# Reading an interface one mutation at a time: a minibinder on the ribonuclease P protein

Our target is the ribonuclease P protein component from a Parcubacteria group bacterium, the protein partner in the RNA-containing enzyme that trims precursor tRNAs. All structures and binding outcomes here are computed predictions; nothing has been measured.

Target sequence: MLKKTLRLSRADLDAFFRKRSKFAAGKLVSARFAENNLKYSRFAFVASFEDKQKKKGRAVLRNLLRRRISEIIRIMSENVKAGLDIVFFIKLKNQKAPAHEDLKEDILYVLSKSHLSRSIL

The binder is a 71-residue helical minibinder, and this is where it begins.

Starting design: QDPISEDDLEFLGEVMNALADAESISELRRKAEKVFKEIRDNPDLSPEIKRLFAAMVRDFIGYMLERLENQ

The predicted pose of the binder on its target:
């Protein structure tokens, strides 16, 4: 699980969406990001579903995505620049979560393309 | 200020994903017109949230235009 201090709360999201921000997009994931005034970065995600009429299993898919994204971010967090709030927007096709490796690769691509990754330590 | 609900965020994700799927400037333009109407006409969004989402979508369209022009 991602530490609570690294997660954007609802109040943090309200403030985040009222800031000027930048974007990056990959195949599965888009990111919106903005500077914060902290010594660490914080994360959230928003899932969207391709078929609006099929609502069965959405909570399960959101929880699965939350676990997978939290694991990916935990592994990568030391390589993400400090002081950013980052929201990932994730497309779900066919009411199915993307493969873990595909999701991980796309998140890495988006972070790299946006220069949100640190240099190698 | 009006808080952004979970349903508001799901709607935002839907419109962002629709725009991200555009493969040409012509397709992006068509999708943009539809998205702004959907925001304007959504009865579940407060006027403040409509303004916030429209501004965010406008900025994302600018990003997408640059991407599509450079491909």
């Amino acid at each position: 699980m991602l530490k609570k201090t690294l997660r954007l709360s609802r109040a943090d999201l309200d403030a985040f969406f009222r800031k000027r921000s930048k974007f990056a997009a990959g195949k599965l994931v888009s990111a919106r990001f903005a500077e914060n005034n902290l010594k660490y970065s914080r994360f959230a995600f928003v899932a969207s579903f391709e078929d609006k009429q099929k609502k069965k299993g959405r909570a399960v898919l959101r929880n699965l995505l939350r676990r997978r994204i939290s694991e990916i971010i935990r592994i990568m967090s030391e390589n993400v620049k400090a002081g950013l709030d980052i929201v990932f927007f994730i497309k779900l096709k066919n009411q199915k979560a993307p493969a873990h490796e595909d999701l991980k690769e796309d998140i890495l691509y988006v972070l790299s393309k946006s220069h949100l990754s640190r240099s190698i330590l | 200020q009006d808080p952004i609900s979970e349903d508001d965020l799901e709607f935002l994700g839907e419109v962002m994903n629709a725009l991200a799927d555009a493969e040409s400037i012509s397709e992006l333009r068509r999708k943009a017109e539809k998205v702004f109407k959907e925001i304007r006409d959504n009865p579940d969004l407060s006027p403040e949230i409509k303004r916030l989402f429209a501004a965010m979508v406008r900025d994302f369209i600018g990003y997408m235009l640059e991407r599509l022009e450079n491909q």

In the starting model, the binder meets the target through its N-terminal loop and two helices, the first and the third. In the loop, the backbones of Asp2 and Ile4 hydrogen-bond to the target's Arg18, Arg10 and Asp14, and the Ile4 side chain rests on target Phe17. Along helix 1, Leu9 and Leu12 also cover Phe17, Met16 covers Phe23, and three acidic residues pair with basic ones: Glu10 with Arg62, Glu14 with Lys52, Asp21 with Lys91. Helix 3 brings Glu48 to Arg18, Met56 to Phe17 and Arg32, and Tyr63 to Phe23, Ala24 and Ala25. So we have greasy patches around two phenylalanines, ringed by positive charge. Each mutant below is compared with the baseline, meaning the best design so far.

## 1. Leu9Phe

We begin in helix 1 with Leu9Phe. Predicted binding is weaker, and the baseline stays as it is. Leu9 sits against the target's Phe17 and Val46. Phe9 keeps both and adds Arg10 and Leu13, so it touches more of the target and still does worse. Perhaps the bulky, rigid ring is a poor fit here. Over in helix 3, Arg67 also loses its hydrogen bond to the backbone of Ala25.

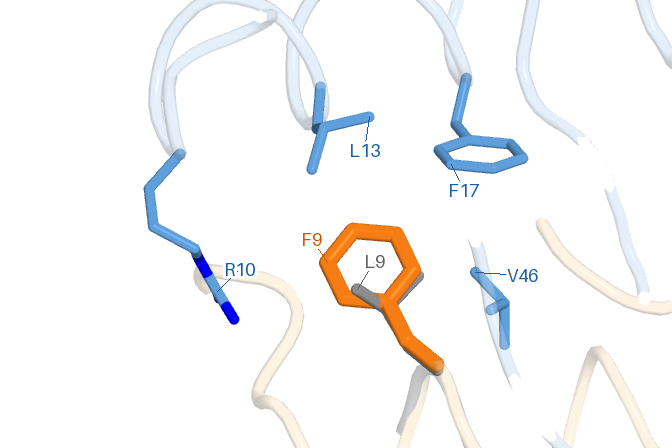
Close-up of Leu9Phe, with the old side chain in gray, the new one in orange and target residues Arg10, Leu13, Phe17 and Val46 in blue. In every panel, a dashed line is a polar contact in that particular model; the text counts only contacts that most of the models share.

## 2. Ile4Val

Now the N-terminal loop, with Ile4Val. Computed binding goes down, so Ile4 stays. The baseline isoleucine does two jobs: its side chain covers Phe17, and its backbone hydrogen-bonds to Arg10 and Asp14. Val4 still reaches Phe17, but those backbone bonds are gone, as is the one from neighboring Asp2 to Arg18. Valine is just one carbon smaller, and that small loss of bulk may be enough to loosen the loop.

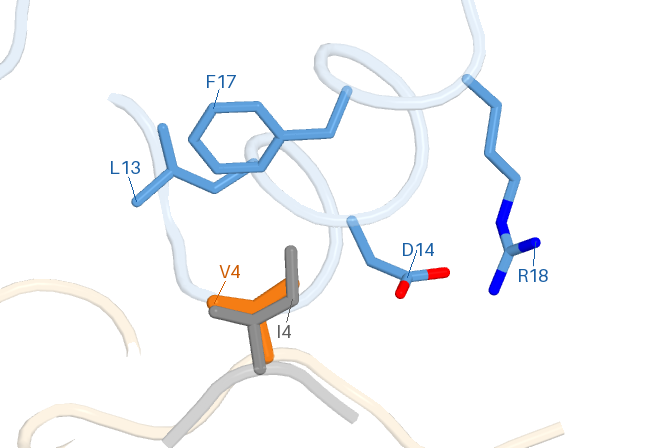
Close-up of Ile4Val beside target residues Leu13, Asp14, Phe17 and Arg18.

## 3. Glu10Arg + Gly13His + Ala20Val

This mutant carries three mutations along helix 1: Glu10Arg, Gly13His and Ala20Val. Predicted binding is much weaker, and all three are dropped. In the baseline, Glu10 forms a salt bridge with the target's Arg62, while Gly13 only grazes Val46, Ser48 and Phe89, and Ala20 only grazes Ser30. The model cannot place the mutant reliably, so there are no new contacts to read. Arginine facing arginine would replace attraction with repulsion, a likely contributor, but the three mutations can't be separated.

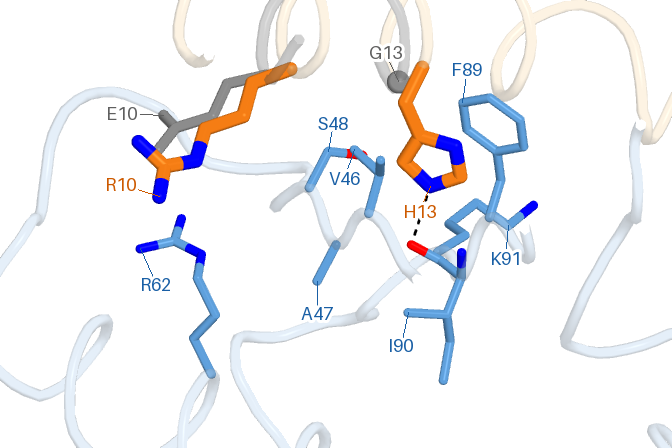
Close-up of Gly13His and Glu10Arg, with target residues Val46, Ala47, Ser48, Arg62, Phe89, Ile90 and Lys91.

## 4. Met16Ile

Still in helix 1, we try Met16Ile. Predicted binding is improved, and Ile16 joins the baseline. Here the contacts offer little help. Met16 lies firmly against target Phe23, whereas the shorter Ile16 makes only light contact with Phe23, Ser30 and Phe89. On paper that looks like a loss, and nothing in the listed contacts explains the gain. We can say that isoleucine is preferred here, but not why.

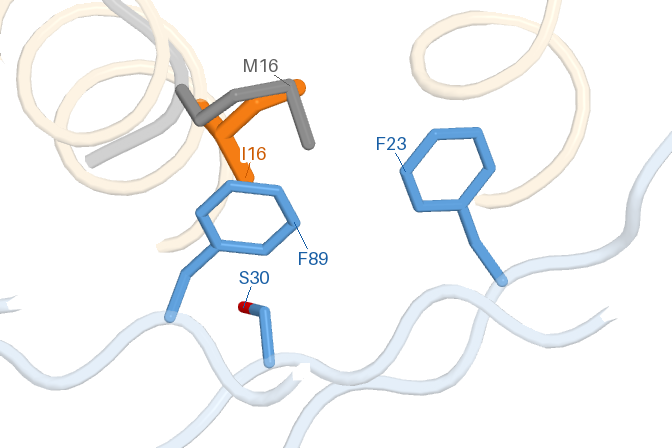
Close-up of Met16Ile, with target residues Phe23, Ser30 and Phe89.

## 5. Gln1Tyr + Ile4Leu + Glu14Gln

Next come two loop mutations and one in helix 1: Gln1Tyr, Ile4Leu and Glu14Gln. Computed binding goes down, and none is kept. Gln1 lies on the target's Arg18; Tyr1 moves to Asp14 instead. Leu4 still covers Phe17 but keeps only the backbone bond to Arg10, losing the one to Asp14. Gln14 holds on to Ser48 but lets go of Lys52. Each swap gives up something, and which loss matters most can't be told from this mutant.

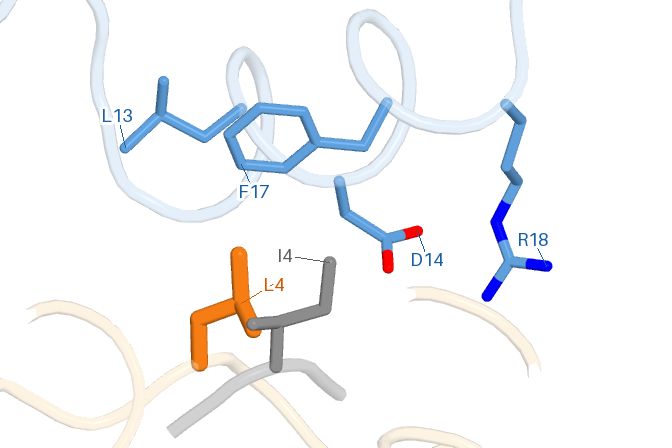
Close-up of Ile4Leu, with target residues Leu13, Asp14, Phe17 and Arg18.

## 6. Leu9Met

Back to position 9, this time with Leu9Met. Predicted binding is stronger, and Met9 enters the baseline. It keeps Phe17 and Val46 and adds Leu13, while nearby Gly13 gains a backbone hydrogen bond to the target's Ser48. Compare this with Phe9, which also reached Leu13 but did worse. A plausible reading is that the slim, flexible methionine chain gains the extra contact without the bulk of a ring.

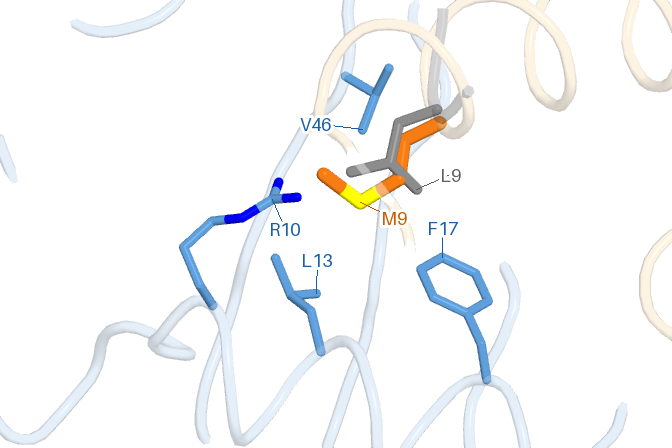
Close-up of Leu9Met, with target residues Arg10, Leu13, Phe17 and Val46.

## 7. Asp2Thr

In the loop again, the mutation is Asp2Thr. Predicted binding is essentially unchanged, and with no gain to bank, the baseline keeps Asp2. The contact explains this nicely: residue 2 reaches the target's Arg18 through its backbone, and Thr2 makes the same bond. The negative charge on the aspartate side chain seems to add little, even with an arginine close by.

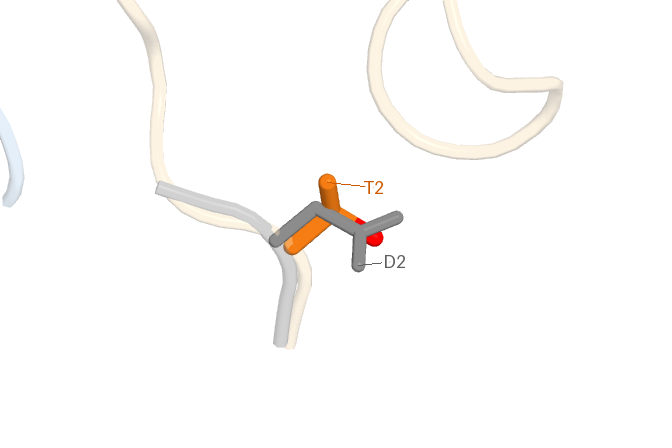
Close-up of Asp2Thr, where no target residue is close enough to be drawn.

## 8. Ser5Gly + Met56Tyr + Tyr63Phe

This mutant combines Ser5Gly near the N-terminus with Met56Tyr and Tyr63Phe in helix 3. Predicted binding is sharply reduced, and the baseline is untouched. Position 5 only brushes Arg10 either way. Tyr56 actually gains contacts, adding Phe23 and Phe89 to Phe17 and Arg32. Phe63 still covers Phe23 and Ala24, but without the tyrosine hydroxyl it cannot hydrogen-bond to the backbone of Ala25. Elsewhere, Met9 loses Leu13 and Gly13 loses its backbone bond to Ser48. The missing hydroxyl is a reasonable suspect, though not an isolated one.

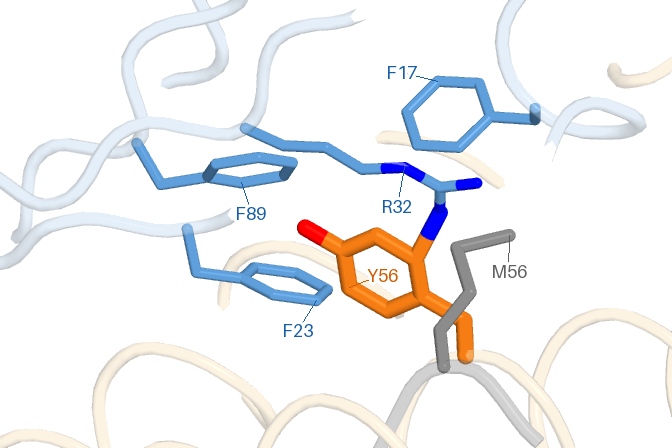
Close-up of Met56Tyr, with target residues Phe17, Phe23, Arg32 and Phe89.

## 9. Pro3Val

One mutation here, Pro3Val, in the loop. Computed binding goes down, and Pro3 remains. The proline itself does little at the surface, with slight contact to the target's Asp14 and Arg18; Val3 does no more, touching Arg10 and Asp14. The changes appear around it: Gln1 leaves Arg18, Gly13 loses its backbone bond to Ser48, and Glu14 leaves Lys52. Proline is the stiffest residue for a backbone, so its value may lie in holding the loop in shape.

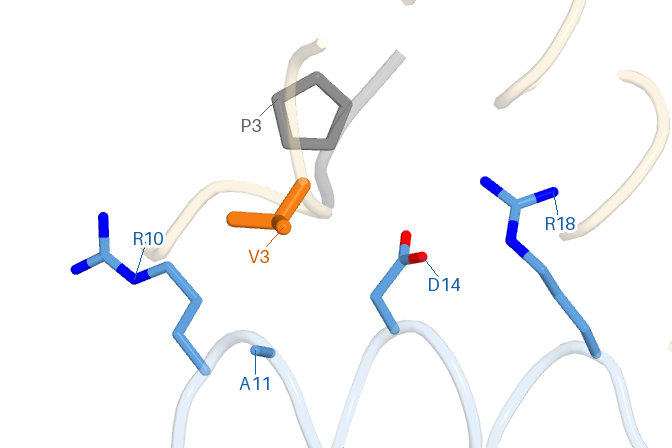
Close-up of Pro3Val, with target residues Arg10, Ala11, Asp14 and Arg18.

## 10. Pro3Asn

Same position, different chemistry: Pro3Asn. Predicted binding is again weaker, and the baseline holds. Asn3 has just a light touch on Asp14. As with valine, Gly13 loses its backbone bond to Ser48 and Glu14 leaves Lys52; here Asn17 also loses its hydrogen bond to Ser30. A greasy replacement and a polar one both fall short, which fits the idea that proline's stiffness is what counts.

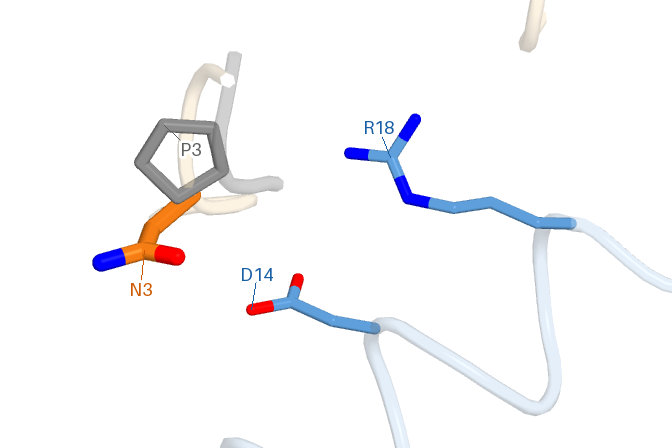
Close-up of Pro3Asn, with target residues Asp14 and Arg18.

## 11. Leu12Trp

Now the middle of helix 1, with Leu12Trp. Predicted binding is reduced, so leucine stays. Trp12 rests on the same two target residues as Leu12, Phe17 and Phe89, so the larger side chain buys no new partner. Meanwhile Ile16 loses Phe23, Leu52 loses Phe17 and Phe60 loses Ala25. Tryptophan's size probably pushes its neighbors out of their places.

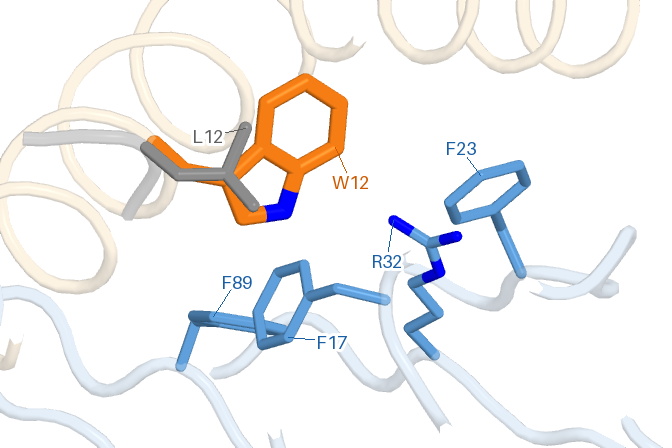
Close-up of Leu12Trp, with target residues Phe17, Phe23, Arg32 and Phe89.

## 12. Tyr63Trp

In helix 3, we look at Tyr63Trp alone. Computed binding goes down, and Tyr63 is retained. Tyr63 hydrogen-bonds to the backbone of the target's Ala25; Trp63 bonds to the backbone of Phe23 instead, while covering Phe23, Ala24 and Ala25. Glu6 even picks up a salt bridge with Arg62. Against that, Ile16 loses Phe23 and Phe60 loses Ala25. The bulkier tryptophan can bond and pack, but apparently not in the arrangement this site prefers.

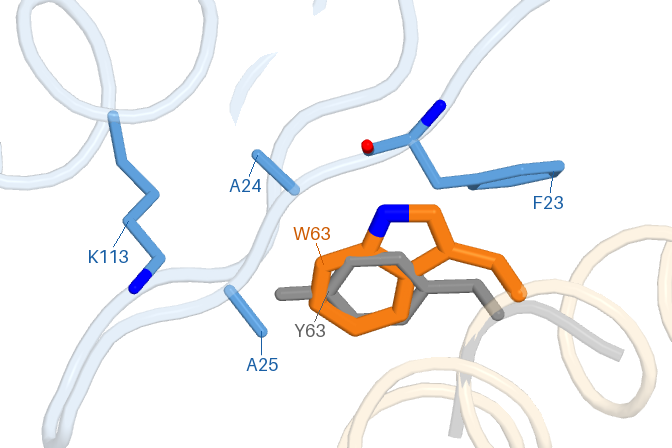
Close-up of Tyr63Trp, with target residues Phe23, Ala24, Ala25 and Lys113.

## 13. Gly13Leu

The mutation is Gly13Leu, in helix 1. Predicted binding is far weaker, and Gly13 stays in the baseline. Gly13 has no side chain, and its backbone hydrogen-bonds to the target's Ser48, which tells us how closely the helix approaches. With Leu13 the model no longer settles on a dependable placement. The likely reason is size: leucine needs room that this close approach doesn't leave.

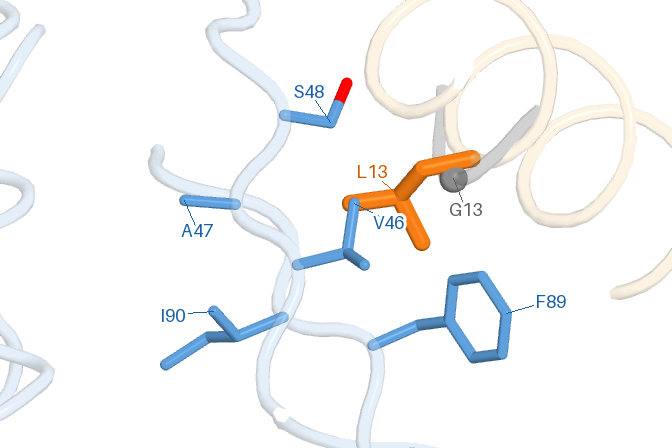
Close-up of Gly13Leu, with target residues Val46, Ala47, Ser48, Phe89 and Ile90.

## 14. Gln1Asp + Glu14Asn + Glu48Leu

Three mutations in three regions: Gln1Asp in the loop, Glu14Asn in helix 1 and Glu48Leu in helix 3. Predicted binding drops by a wide margin, and none is adopted. Gln1 bonds to Asp14 and lies on Arg18; Asp1 keeps no lasting contact. Asn14 trades Lys52 for Ser48. Glu48 has a salt bridge with Arg18, and the uncharged Leu48 can only graze it. Losing that charge pair is a probable cost, but its share of the drop is unknown.

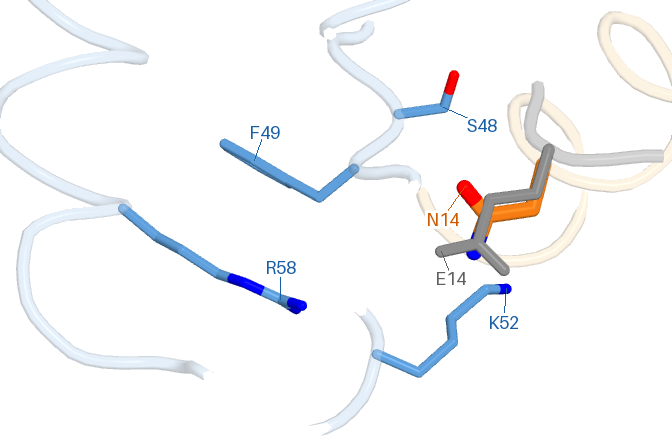
Close-up of Glu14Asn, with target residues Ser48, Phe49, Lys52 and Arg58.

## 15. Glu6Tyr + Phe60Tyr + Tyr63Trp

This mutant joins Glu6Tyr in helix 1 to Phe60Tyr and Tyr63Trp in helix 3. Predicted binding is weaker, and the baseline stands. Glu6 lightly touches Arg10 and Arg62; Tyr6 reaches only Arg10. Tyr60 keeps Phe23 but loses Ala25. Trp63 covers Phe23, Ala24 and Ala25 without any hydrogen bond, and Arg67 loses its bond to the backbone of Ala25 too. Trp63 already did worse alone, so it probably contributes; the other two remain unresolved.

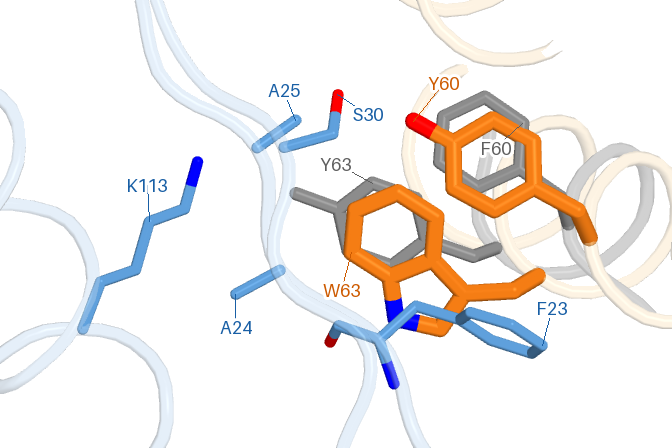
Close-up of Tyr63Trp and Phe60Tyr, with target residues Phe23, Ala24, Ala25, Ser30 and Lys113.

## 16. Ile4Asn

Position 4 returns with Ile4Asn. Predicted binding is drastically reduced, and Ile4 is kept. The isoleucine covers the target's Phe17 while its backbone bonds to Arg10 and Asp14. With Asn4, the model gives no trustworthy placement. Asparagine is polar, so it is presumably a poor partner for the aromatic ring of Phe17. The drop is also larger than with valine, which at least stayed greasy.

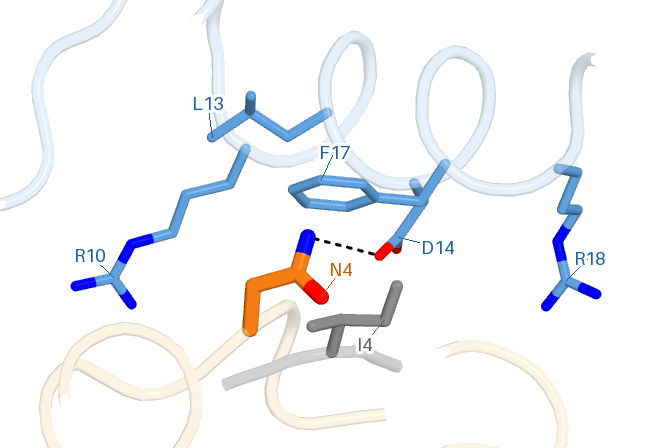
Close-up of Ile4Asn, with target residues Arg10, Leu13, Asp14, Phe17 and Arg18.

## 17. Ile4Lys + Glu6Asp + Tyr63Leu

Here Ile4Lys and Glu6Asp, near the N-terminus, meet Tyr63Leu in helix 3. Computed binding falls steeply, and the baseline is unchanged. Once more the placement is unreliable, so we reason from what is removed: Ile4's cover over Phe17, and Tyr63's hydrogen bond to the backbone of Ala25, which leucine cannot make. Lys4 also brings positive charge toward Arg10 and Arg18, likely an unfavorable move. How the blame divides stays open.

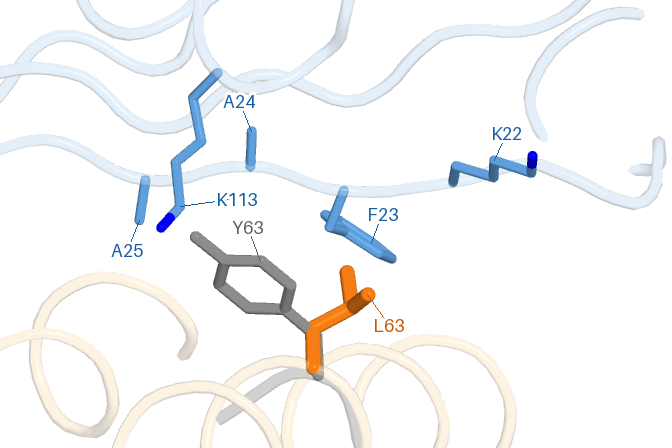
Close-up of Tyr63Leu, laid onto the earlier design's pose, with target residues Lys22, Phe23, Ala24, Ala25 and Lys113.

## 18. Gly13Ala + Glu14Phe + Met56Ile

Gly13Ala and Glu14Phe sit side by side in helix 1, with Met56Ile in helix 3. Predicted binding is far stronger, and all three enter the baseline. Ala13 keeps the backbone bond to Ser48 and now also rests on Val46, Ser48 and Phe89. Phe14 covers Glu50 and Lys52, where Glu14 had only Lys52. Ile56 holds the same partners as Met56, Phe17 and Arg32. Alanine's single methyl plausibly fills a gap too tight for leucine, but the three mutations arrive together, so none can claim the gain.

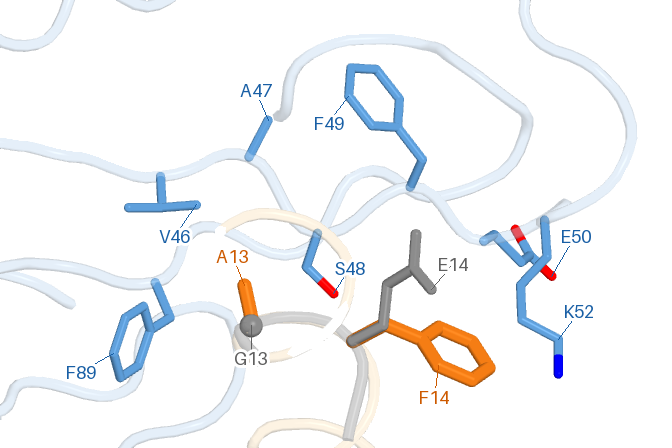
Close-up of Glu14Phe and Gly13Ala, with target residues Val46, Ala47, Ser48, Phe49, Glu50, Lys52 and Phe89.

## The design we end with

That last mutant is the best of the series, and its predicted binding is far stronger than the starting design's. It carries Leu9Met, Gly13Ala, Glu14Phe, Met16Ile and Met56Ile, and the model is confident about its interface.

Final design: QDPISEDDMEFLAFVINALADAESISELRRKAEKVFKEIRDNPDLSPEIKRLFAAIVRDFIGYMLERLENQ

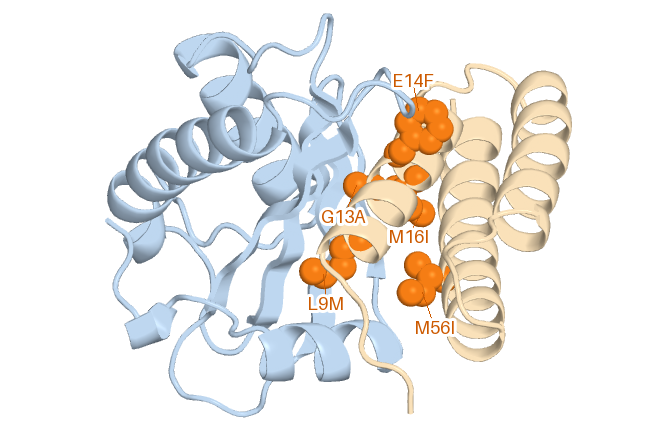
The whole final complex, with the target in pale blue, the binder in pale orange and the side chains that differ from the start as orange spheres.

## What this target wants from a binder

The predictions favor a greasy center with charged edges. Around the target's Phe17, position 4 wants isoleucine: valine alone is worse, asparagine alone far worse, and leucine and lysine appear only in losing combinations. Position 9 favors flexible methionine over leucine, with phenylalanine falling below leucine. Position 12 prefers leucine to tryptophan.

Where helix 1 runs close to Ser48, position 13 should stay small. Leucine alone fails badly, histidine fails in company, and alanine appears in the best design. Phenylalanine at 14 and isoleucine at 56 share that success, so their separate worth is unproven. Isoleucine at 16 does earn its place alone, for reasons the contacts don't show.

On helix 3, tyrosine at 63 combines an aromatic face for Phe23 with a hydrogen bond to the backbone of Ala25. Tryptophan alone is worse, and phenylalanine and leucine occur only in mutants that do much worse. In the loop, proline at 3 is worth keeping, while position 2 tolerates a change because its backbone does the work.

Finally, match the target's positive rim with acidic residues. In the final model, Glu6 and Glu10 pair with Arg62, Glu10 also with Arg58, Asp21 with Lys91, Glu38 with Lys52, and Glu48 with Arg18. Removing or reversing such charges at 10 and 48 appears only in mutants that do far worse, always alongside other mutations, so treat that as sensible caution rather than proof. Above all, avoid bulk where the helix sits close, and polar groups over Phe17.